Student: The target is a NusB/RsmB/TIM44 domain-containing protein from Hyphomicrobiales.

Target sequence: MAEKRIGKHVYKFDEICGWDAFDLADLAVEILVPFADIIESMVKNDKASAPEGEAAFVRAFSLAIRNRNTPAIRQIMERLLADCRVDGEPVVVGVKPATLDEIIAVSAFAAEVQFSRFFAAGALNKVLQQVGKAS

Starting minibinder: EEEEEKEEEKRKLIVELVVKFFEFMITYTALEEAEDSGDDEETIKKLKKKLAKNFKTLFKLLKKLVKVLKQ

In silico complex, binder last:
């Protein structure tokens, strides 16, 4: 179980295991697929660091963000927060964590813990395979 | 040993990248909701500043990953 102080409180997150972890990995990979395409393009483009390459990246990134799968992002966030605890009690969004900044920080903490585990489970292999094609 | 260390660095970069993409997407969604709800301007400015910092970090991480992958 991992811990992190965010604001005035200590949050704890238990890594999700089993089929729920697999489902989370699939959602995470699907959200990242448009960015994998951008990464692949940058690897193939020798001018990726030039101003033209940066401009192309900004445009592709902006499009991927506008077309992001918001329901999937909410599903991941809600599933992660359901297993978070604060001061021994379940997290209650809007109460503890109270502010949007804290809610985001707790979600990012839980995601960091959970996604670190995914790299042994295979979700990262899909991302690596997309990016590794450019190797 | 060099191959193992390079693979571990690549793995670490991908972890950082995945987490930062997720954080950016959550923050962007929260900003949209905050603007739609008419939240205070300090919260909105803080979220926008966070997005800008996250974007710079994402771009730097992506360039590092591209270098590692082109080797």
């Amino acid at each position: 179980m991992a811990e992190k102080r965010i604001g005035k409180h200590v949050y704890k997150f238990d890594e999700i295991c089993g089929w729920d972890a697999f489902d989370l990995a699939d959602l995470a990979v699907e959200i990242l697929v448009p960015f994998a395409d951008i990464i692949e393009s940058m690897v193939k483009n020798d001018k990726a660091s030039a101003p033209e390459g940066e401009a192309a990246f900004v445009r592709a990134f902006s499009l991927a963000i506008r077309n992001r799968n918001t329901p999937a992002i909410r599903q991941i966030m809600e599933r992660l927060l359901a297993d978070c605890r604060v001061d021994g009690e379940p997290v209650v969004v809007g109460v503890k964590p109270a502010t949007l900044d804290e809610i985001i920080a707790v979600s990012a903490f839980a995601a960091e813990v959970q996604f670190s585990r995914f790299f042994a489970a295979g979700a990262l292999n899909k991302v690596l395979q997309q990016v590794g094609k450019a190797s | 040993e060099e191959e193992e260390e390079k693979e571990e660095e690549k793995r670490k970069l991908i972890v950082e990248l995945v987490v930062k993409f997720f954080e950016f997407m959550i923050t962007y969604t929260a900003l949209e909701e905050a603007e739609d709800s008419g939240d205070d301007e300090e919260t909105i400015k803080k979220l926008k500043k966070k997005l800008a910092k996250n974007f710079k970090t994402l771009f730097k991480l992506l360039k590092k990953l591209v270098k590692v992958l082109k080797q």

Tutor: All structures and binding effects here are computed estimates, untested by experiment.

Student: The first candidate is R11G. The binder's Arg11 only grazes target Ser116, Phe119, Ala120 and Leu124. Is the prediction stronger binder, weaker binder or no change?

Tutor: Essentially no change, so the starting design remains the current lead. Gly11 just brushes target Ala120, and the arginine probably contributes little.

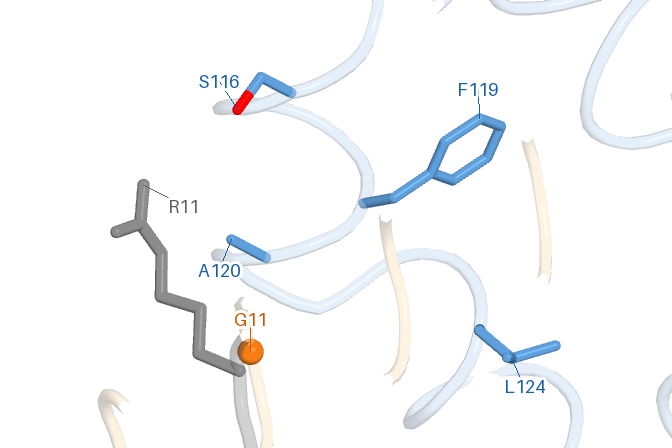
R11G near target Ser116, Phe119, Ala120 and Leu124, with the old side chain gray, the new one orange and target residues blue. Dashes in these pictures mark polar contacts in a single prediction; some don't hold up in repeat predictions, and the text doesn't count them.

Student: In the binder's first helix, Val15 rests on target Phe119. Does V15L diminish predicted binding?

Tutor: No, it greatly enhances it, and this becomes the current lead. Leu15 keeps target Phe119 and adds Phe115 and Ser116. The longer hydrophobic side chain apparently fills space that valine cannot reach.

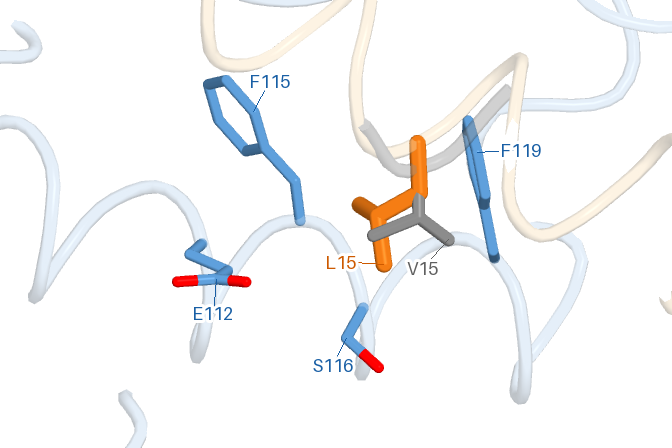
V15L beside target Glu112, Phe115, Ser116 and Phe119.

Student: Are K10M, F22L and T29M together bad news? Binder Lys10 has no stable contact, Phe22 nestles among target Ile31, Ile76, Met77, Leu80, Ala111 and Phe115, and binder Thr29 hydrogen-bonds to target Arg68.

Tutor: Yes, predicted binding falls. Met10 finds target Ala121, and Met29 trades the hydrogen bond for contact with target Thr70. Leu22 touches only target Ile73 and Ile76. An underfilled pocket is plausible, but the swaps cannot be separated here.

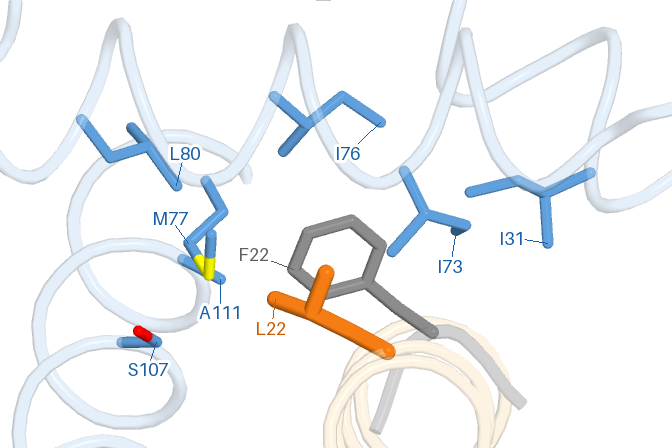
F22L among target Ile31, Ile73, Ile76, Met77 and Leu80.

Student: In the binder's second helix, Phe59 lies against target Glu54 and Phe57. Where does F59P fall: stronger, weaker or unchanged?

Tutor: Much weaker, by prediction. Pro59 retains only target Phe57. Proline removes the aromatic surface and cannot donate a backbone hydrogen bond, so it may also distort the helix.

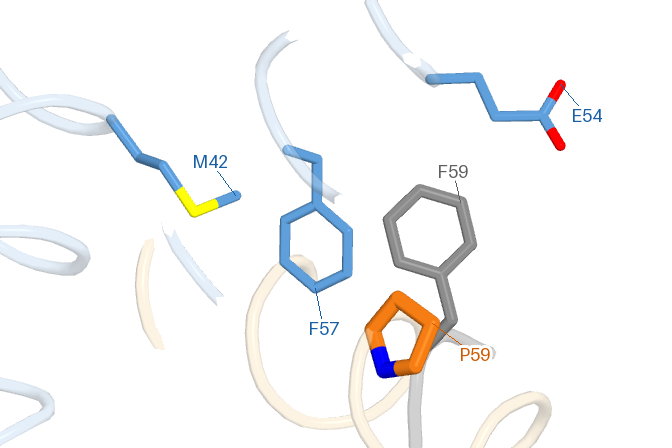
F59P near target Met42, Glu54 and Phe57.

Student: Is binding diminished with Y28Q, E33Q and F55K? Binder Tyr28 contacts target Ile65 and Arg68, Glu33 forms a salt bridge with target Arg74, and Phe55 meets target Phe57, Val58 and Phe61.

Tutor: Yes, it is predicted to weaken. Gln28 keeps the same partners, Gln33 loses the salt bridge, and Lys55 holds only target Phe61. Either the lost charge pair or a lysine on a hydrophobic patch could be responsible.

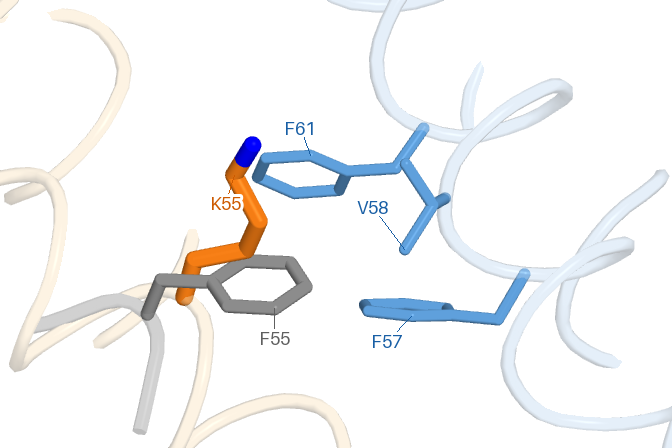
F55K facing target Phe57, Val58 and Phe61.

Student: Is F22L alone bad news? It replaces the binder ring in the pocket lined by target Ile31, Ile76, Met77, Leu80, Ala111 and Phe115.

Tutor: Very bad news for predicted binding. Leu22 keeps just target Ile31 and Phe115, suggesting that hydrophobicity is insufficient without the ring's size and shape. Why it costs more alone than alongside K10M and T29M is unclear.

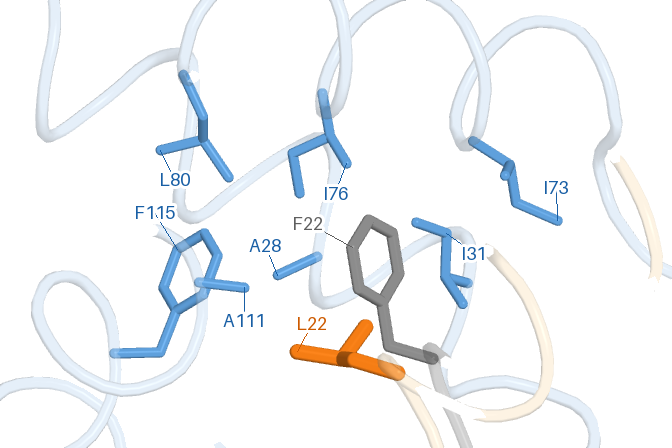
F22L with target Ile31, Ile76, Leu80, Ala111 and Phe115.

Student: Binder Met25 lies against target Ile31, Arg68 and Ile73. Which bin takes M25A: stronger, weaker or unchanged?

Tutor: Weaker, with a large predicted loss. Ala25 reaches only target Ile73, and binder Tyr28 and Thr29 both lose target Arg68. Methionine seems to fill a gap while supporting its neighbors' contacts.

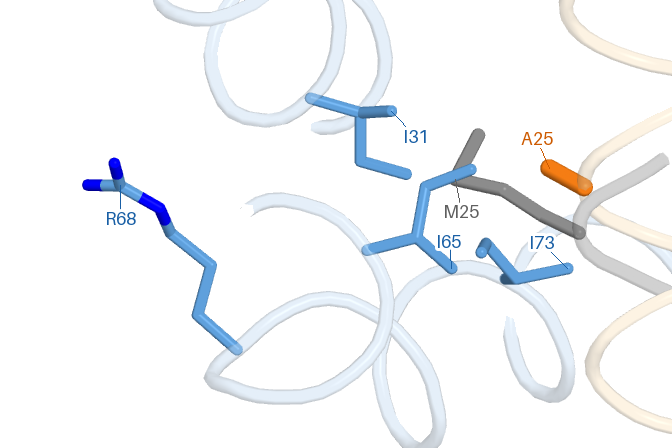
M25A near target Ile31, Ile65, Arg68 and Ile73.

Student: Do V18L, I26F and K70N diminish binding? Binder Val18 touches target Leu32 and Phe115, Ile26 touches target Met77 and Ile104, and Lys70 meets target Val43 and hydrogen-bonds to the Asn45 backbone.

Tutor: Yes, the modeled binding declines. Leu18 exchanges target Phe115 for Leu124, and Asn70 hydrogen-bonds to target Asp46 instead. Phe26 spreads across target Ile73, Ile76, Met77, Ser107, Ala108 and Ala111, while binder Phe22 loses target Ile76. The rings may compete for space, though no swap is isolated.

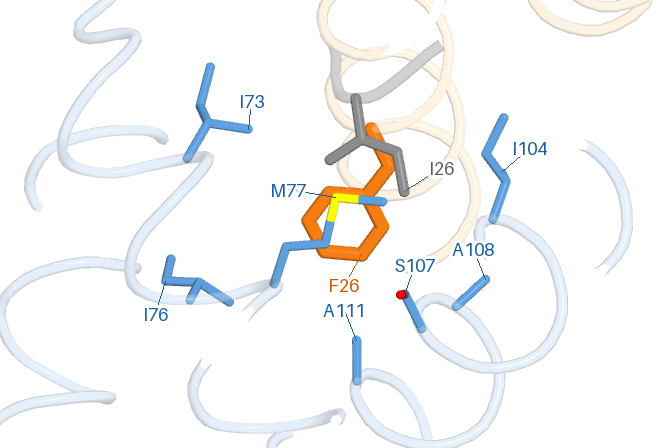
I26F among target Ile73, Ile76, Met77, Ser107, Ala108 and Ala111.

Student: Are L15M, F21K and M25I bad news? Binder Leu15 covers target Phe115, Ser116 and Phe119, Phe21 meets target Leu32, Phe35 and Phe61, and Met25 adjoins target Ile31, Arg68 and Ile73.

Tutor: Yes, the prediction is far worse, and the binder cannot be placed reliably enough to read contacts. Burying Lys21's charge in a hydrophobic patch is one suspect, but the other swaps may matter too.

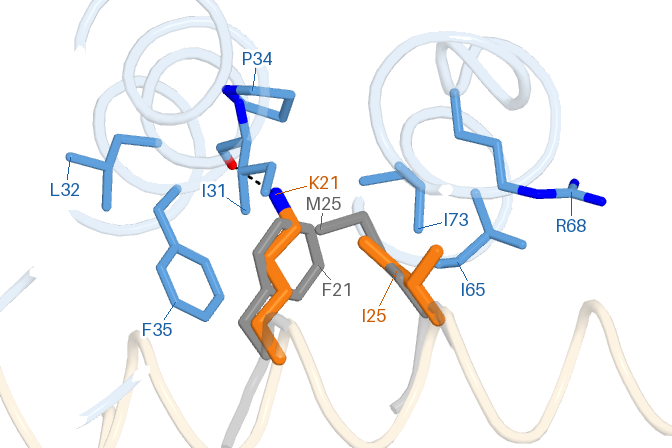
F21K and M25I with target Ile31, Leu32, Phe35, Arg68 and Ile73.

Student: How would you sort E33L, F59Y and L69K together: stronger, weaker or unchanged? Binder Glu33 pairs with target Arg74, Phe59 contacts target Glu54 and Phe57, and Leu69 rests on target Val43.

Tutor: Predicted to be much weaker. Tyr59 keeps its partners and adds a hydrogen bond to the backbone of target Ala48. However, Leu33 loses the salt bridge, and Lys69 puts a charge beside target Val43. Those changes may outweigh the new bond.

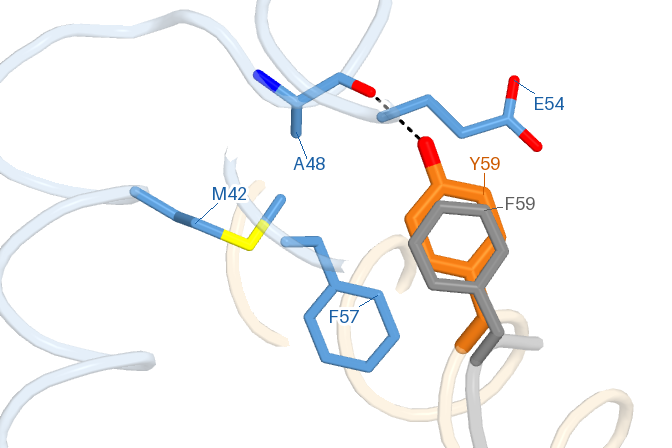
F59Y near target Met42, Ala48, Glu54 and Phe57.

Student: Is binding reduced by R11K, K63E and V66A? Binder Arg11 skims target Phe119, Lys63 has no lasting partner, and Val66 sits on target Met42 and Val43.

Tutor: Yes, it is expected to drop. Lys11 makes no stable contact, Glu63 grazes target Met42 and Ser49, and Ala66 keeps only target Val43. Thinner hydrophobic packing is a possible cause.

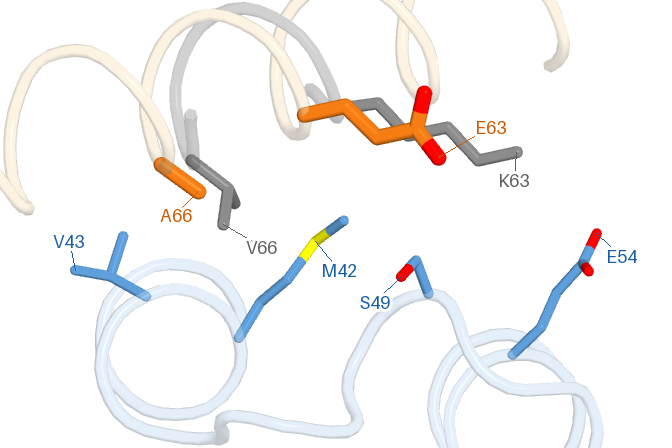
V66A and K63E near target Met42, Val43, Ser49 and Glu54.

Student: Would L15M, V19N and F22V be bad news? Binder Leu15 lies on target Phe115, Ser116 and Phe119, Val19 touches target Glu112, and Phe22 fills the pocket around target Ile76.

Tutor: Yes, they lower predicted binding. Asn19 still meets target Glu112, but Met15 retains only target Ser116, and Val22 scarcely reaches target Ile31 and Ala111. Lost packing at either 15 or 22 could explain it.

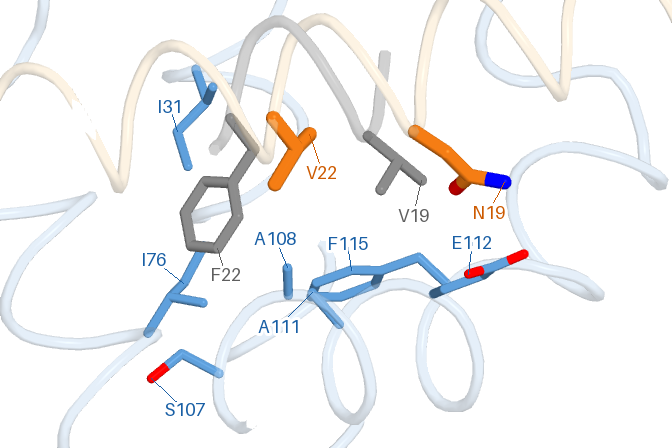
F22V and V19N with target Ile31, Ile76, Ala111, Glu112 and Phe115.

Student: Stronger, weaker or unchanged for R11K, F22I and L65G? Binder Arg11 brushes target Phe119, Phe22 occupies that same pocket, and Leu65 contacts target Ile39.

Tutor: Far weaker in the prediction. Lys11 grazes target Ala120, Ile22 keeps only target Phe115, and Gly65 loses steady contact. This fits the pocket's apparent need for a ring, although glycine may also loosen the second helix.

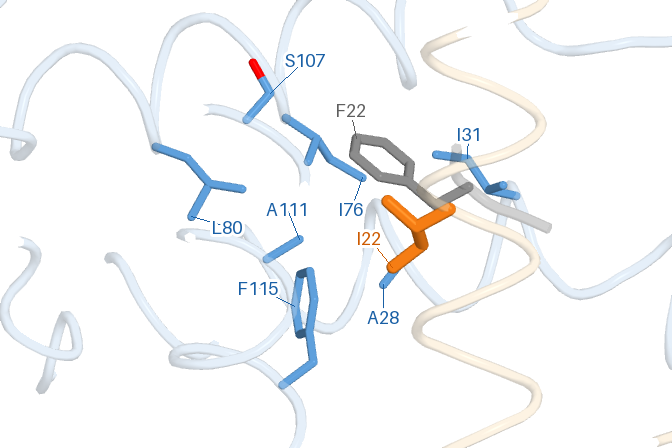
F22I among target Ile31, Ile76, Leu80, Ala111 and Phe115.

Student: Binder Leu62 sits against target Ile39, Met42 and Phe57. Does L62A diminish binding?

Tutor: No, predicted binding is about the same, and the V15L design stays the current lead. Ala62 loses target Ile39 but keeps Met42 and Phe57, so the extra bulk appears dispensable.

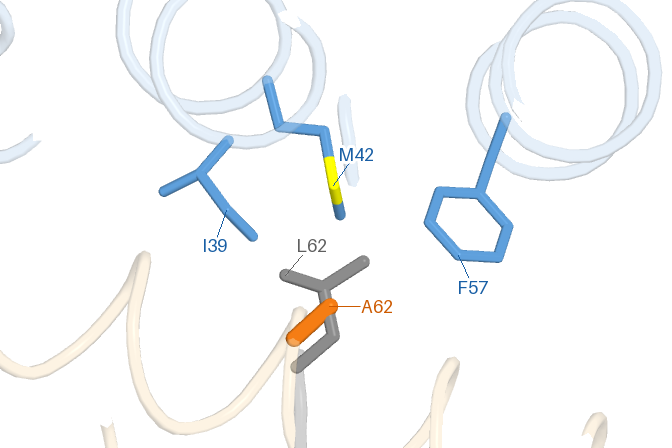
L62A beside target Ile39, Met42 and Phe57.

Student: Are R11K, Y28L and T29L bad news? Binder Arg11 skims target Phe119, Tyr28 contacts target Ile65 and Arg68, and Thr29 hydrogen-bonds to that arginine.

Tutor: No, good news: predicted binding improves, and these swaps join V15L in the current lead. Lys11 grazes target Leu128, Leu28 stays on target Arg68, and Leu29 gives up the hydrogen bond to lie against target Arg74. The leucines may suit the arginines' hydrocarbon stems, but no single swap can take the credit.

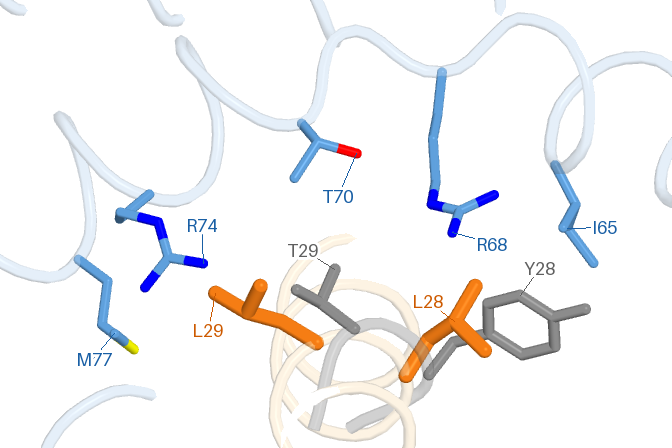
T29L and Y28L near target Ile65, Arg68, Thr70, Arg74 and Met77.

Student: In this lead, binder Met25 touches target Arg68 and Ile73. Is M25F stronger, weaker or unchanged?

Tutor: Weaker, as modeled. Phe25 keeps both and adds target Ile65, while binder Leu17 loses target Ile39 and binder Phe55 loses target Val58. Perhaps the rigid ring shifts the fit. Since alanine also fares poorly, this site seems to prefer methionine's length and flexibility.

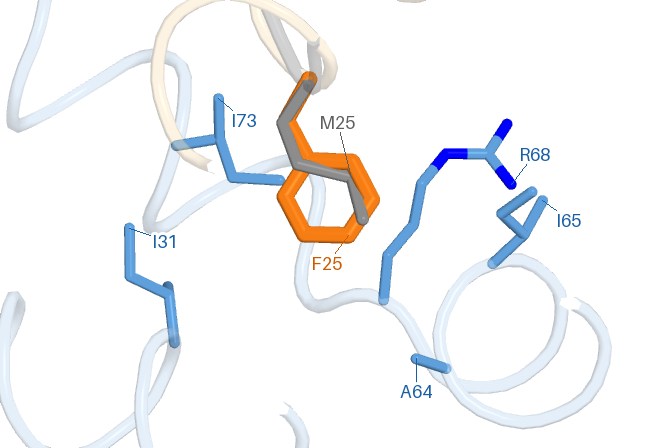
M25F with target Ile31, Ala64, Ile65, Arg68 and Ile73.

Student: Which design is best overall?

Tutor: The one carrying R11K, V15L, Y28L and T29L. It is predicted to bind far better than the start, with a confidently modeled interface.

Final sequence: EEEEEKEEEKKKLILELVVKFFEFMITLLALEEAEDSGDDEETIKKLKKKLAKNFKTLFKLLKKLVKVLKQ

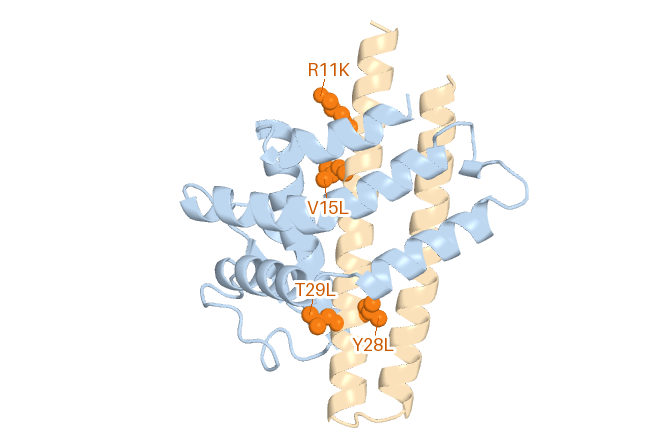
The final complex, with the target pale blue, the binder pale orange and side chains differing from the start as orange spheres.

Student: What does this target want from a binder?

Tutor: The predictions favor hydrophobic side chains matched in size to their sites. The clearest preferences in the first helix are leucine at 15 against target Phe115 and Phe119, phenylalanine at 22 in the pocket around target Ile76, and methionine at 25 beside target Arg68 and Ile73.

With less certainty, they favor binder Phe21, Phe55 and Phe59 on the target's Phe35, Phe57 and Phe61 patch, and leucines at binder positions 28 and 29. Binder Glu32 and Glu33 form salt bridges with target Arg68 and Arg74 in the final model, though neither is tested alone. Binder positions 11 and 62 tolerate small residues.

The predictions argue against shrinking binder residue 22, putting alanine or phenylalanine at 25, or placing proline at 59. More tentatively, they disfavor lysine on the hydrophobic face and glycine at binder position 65.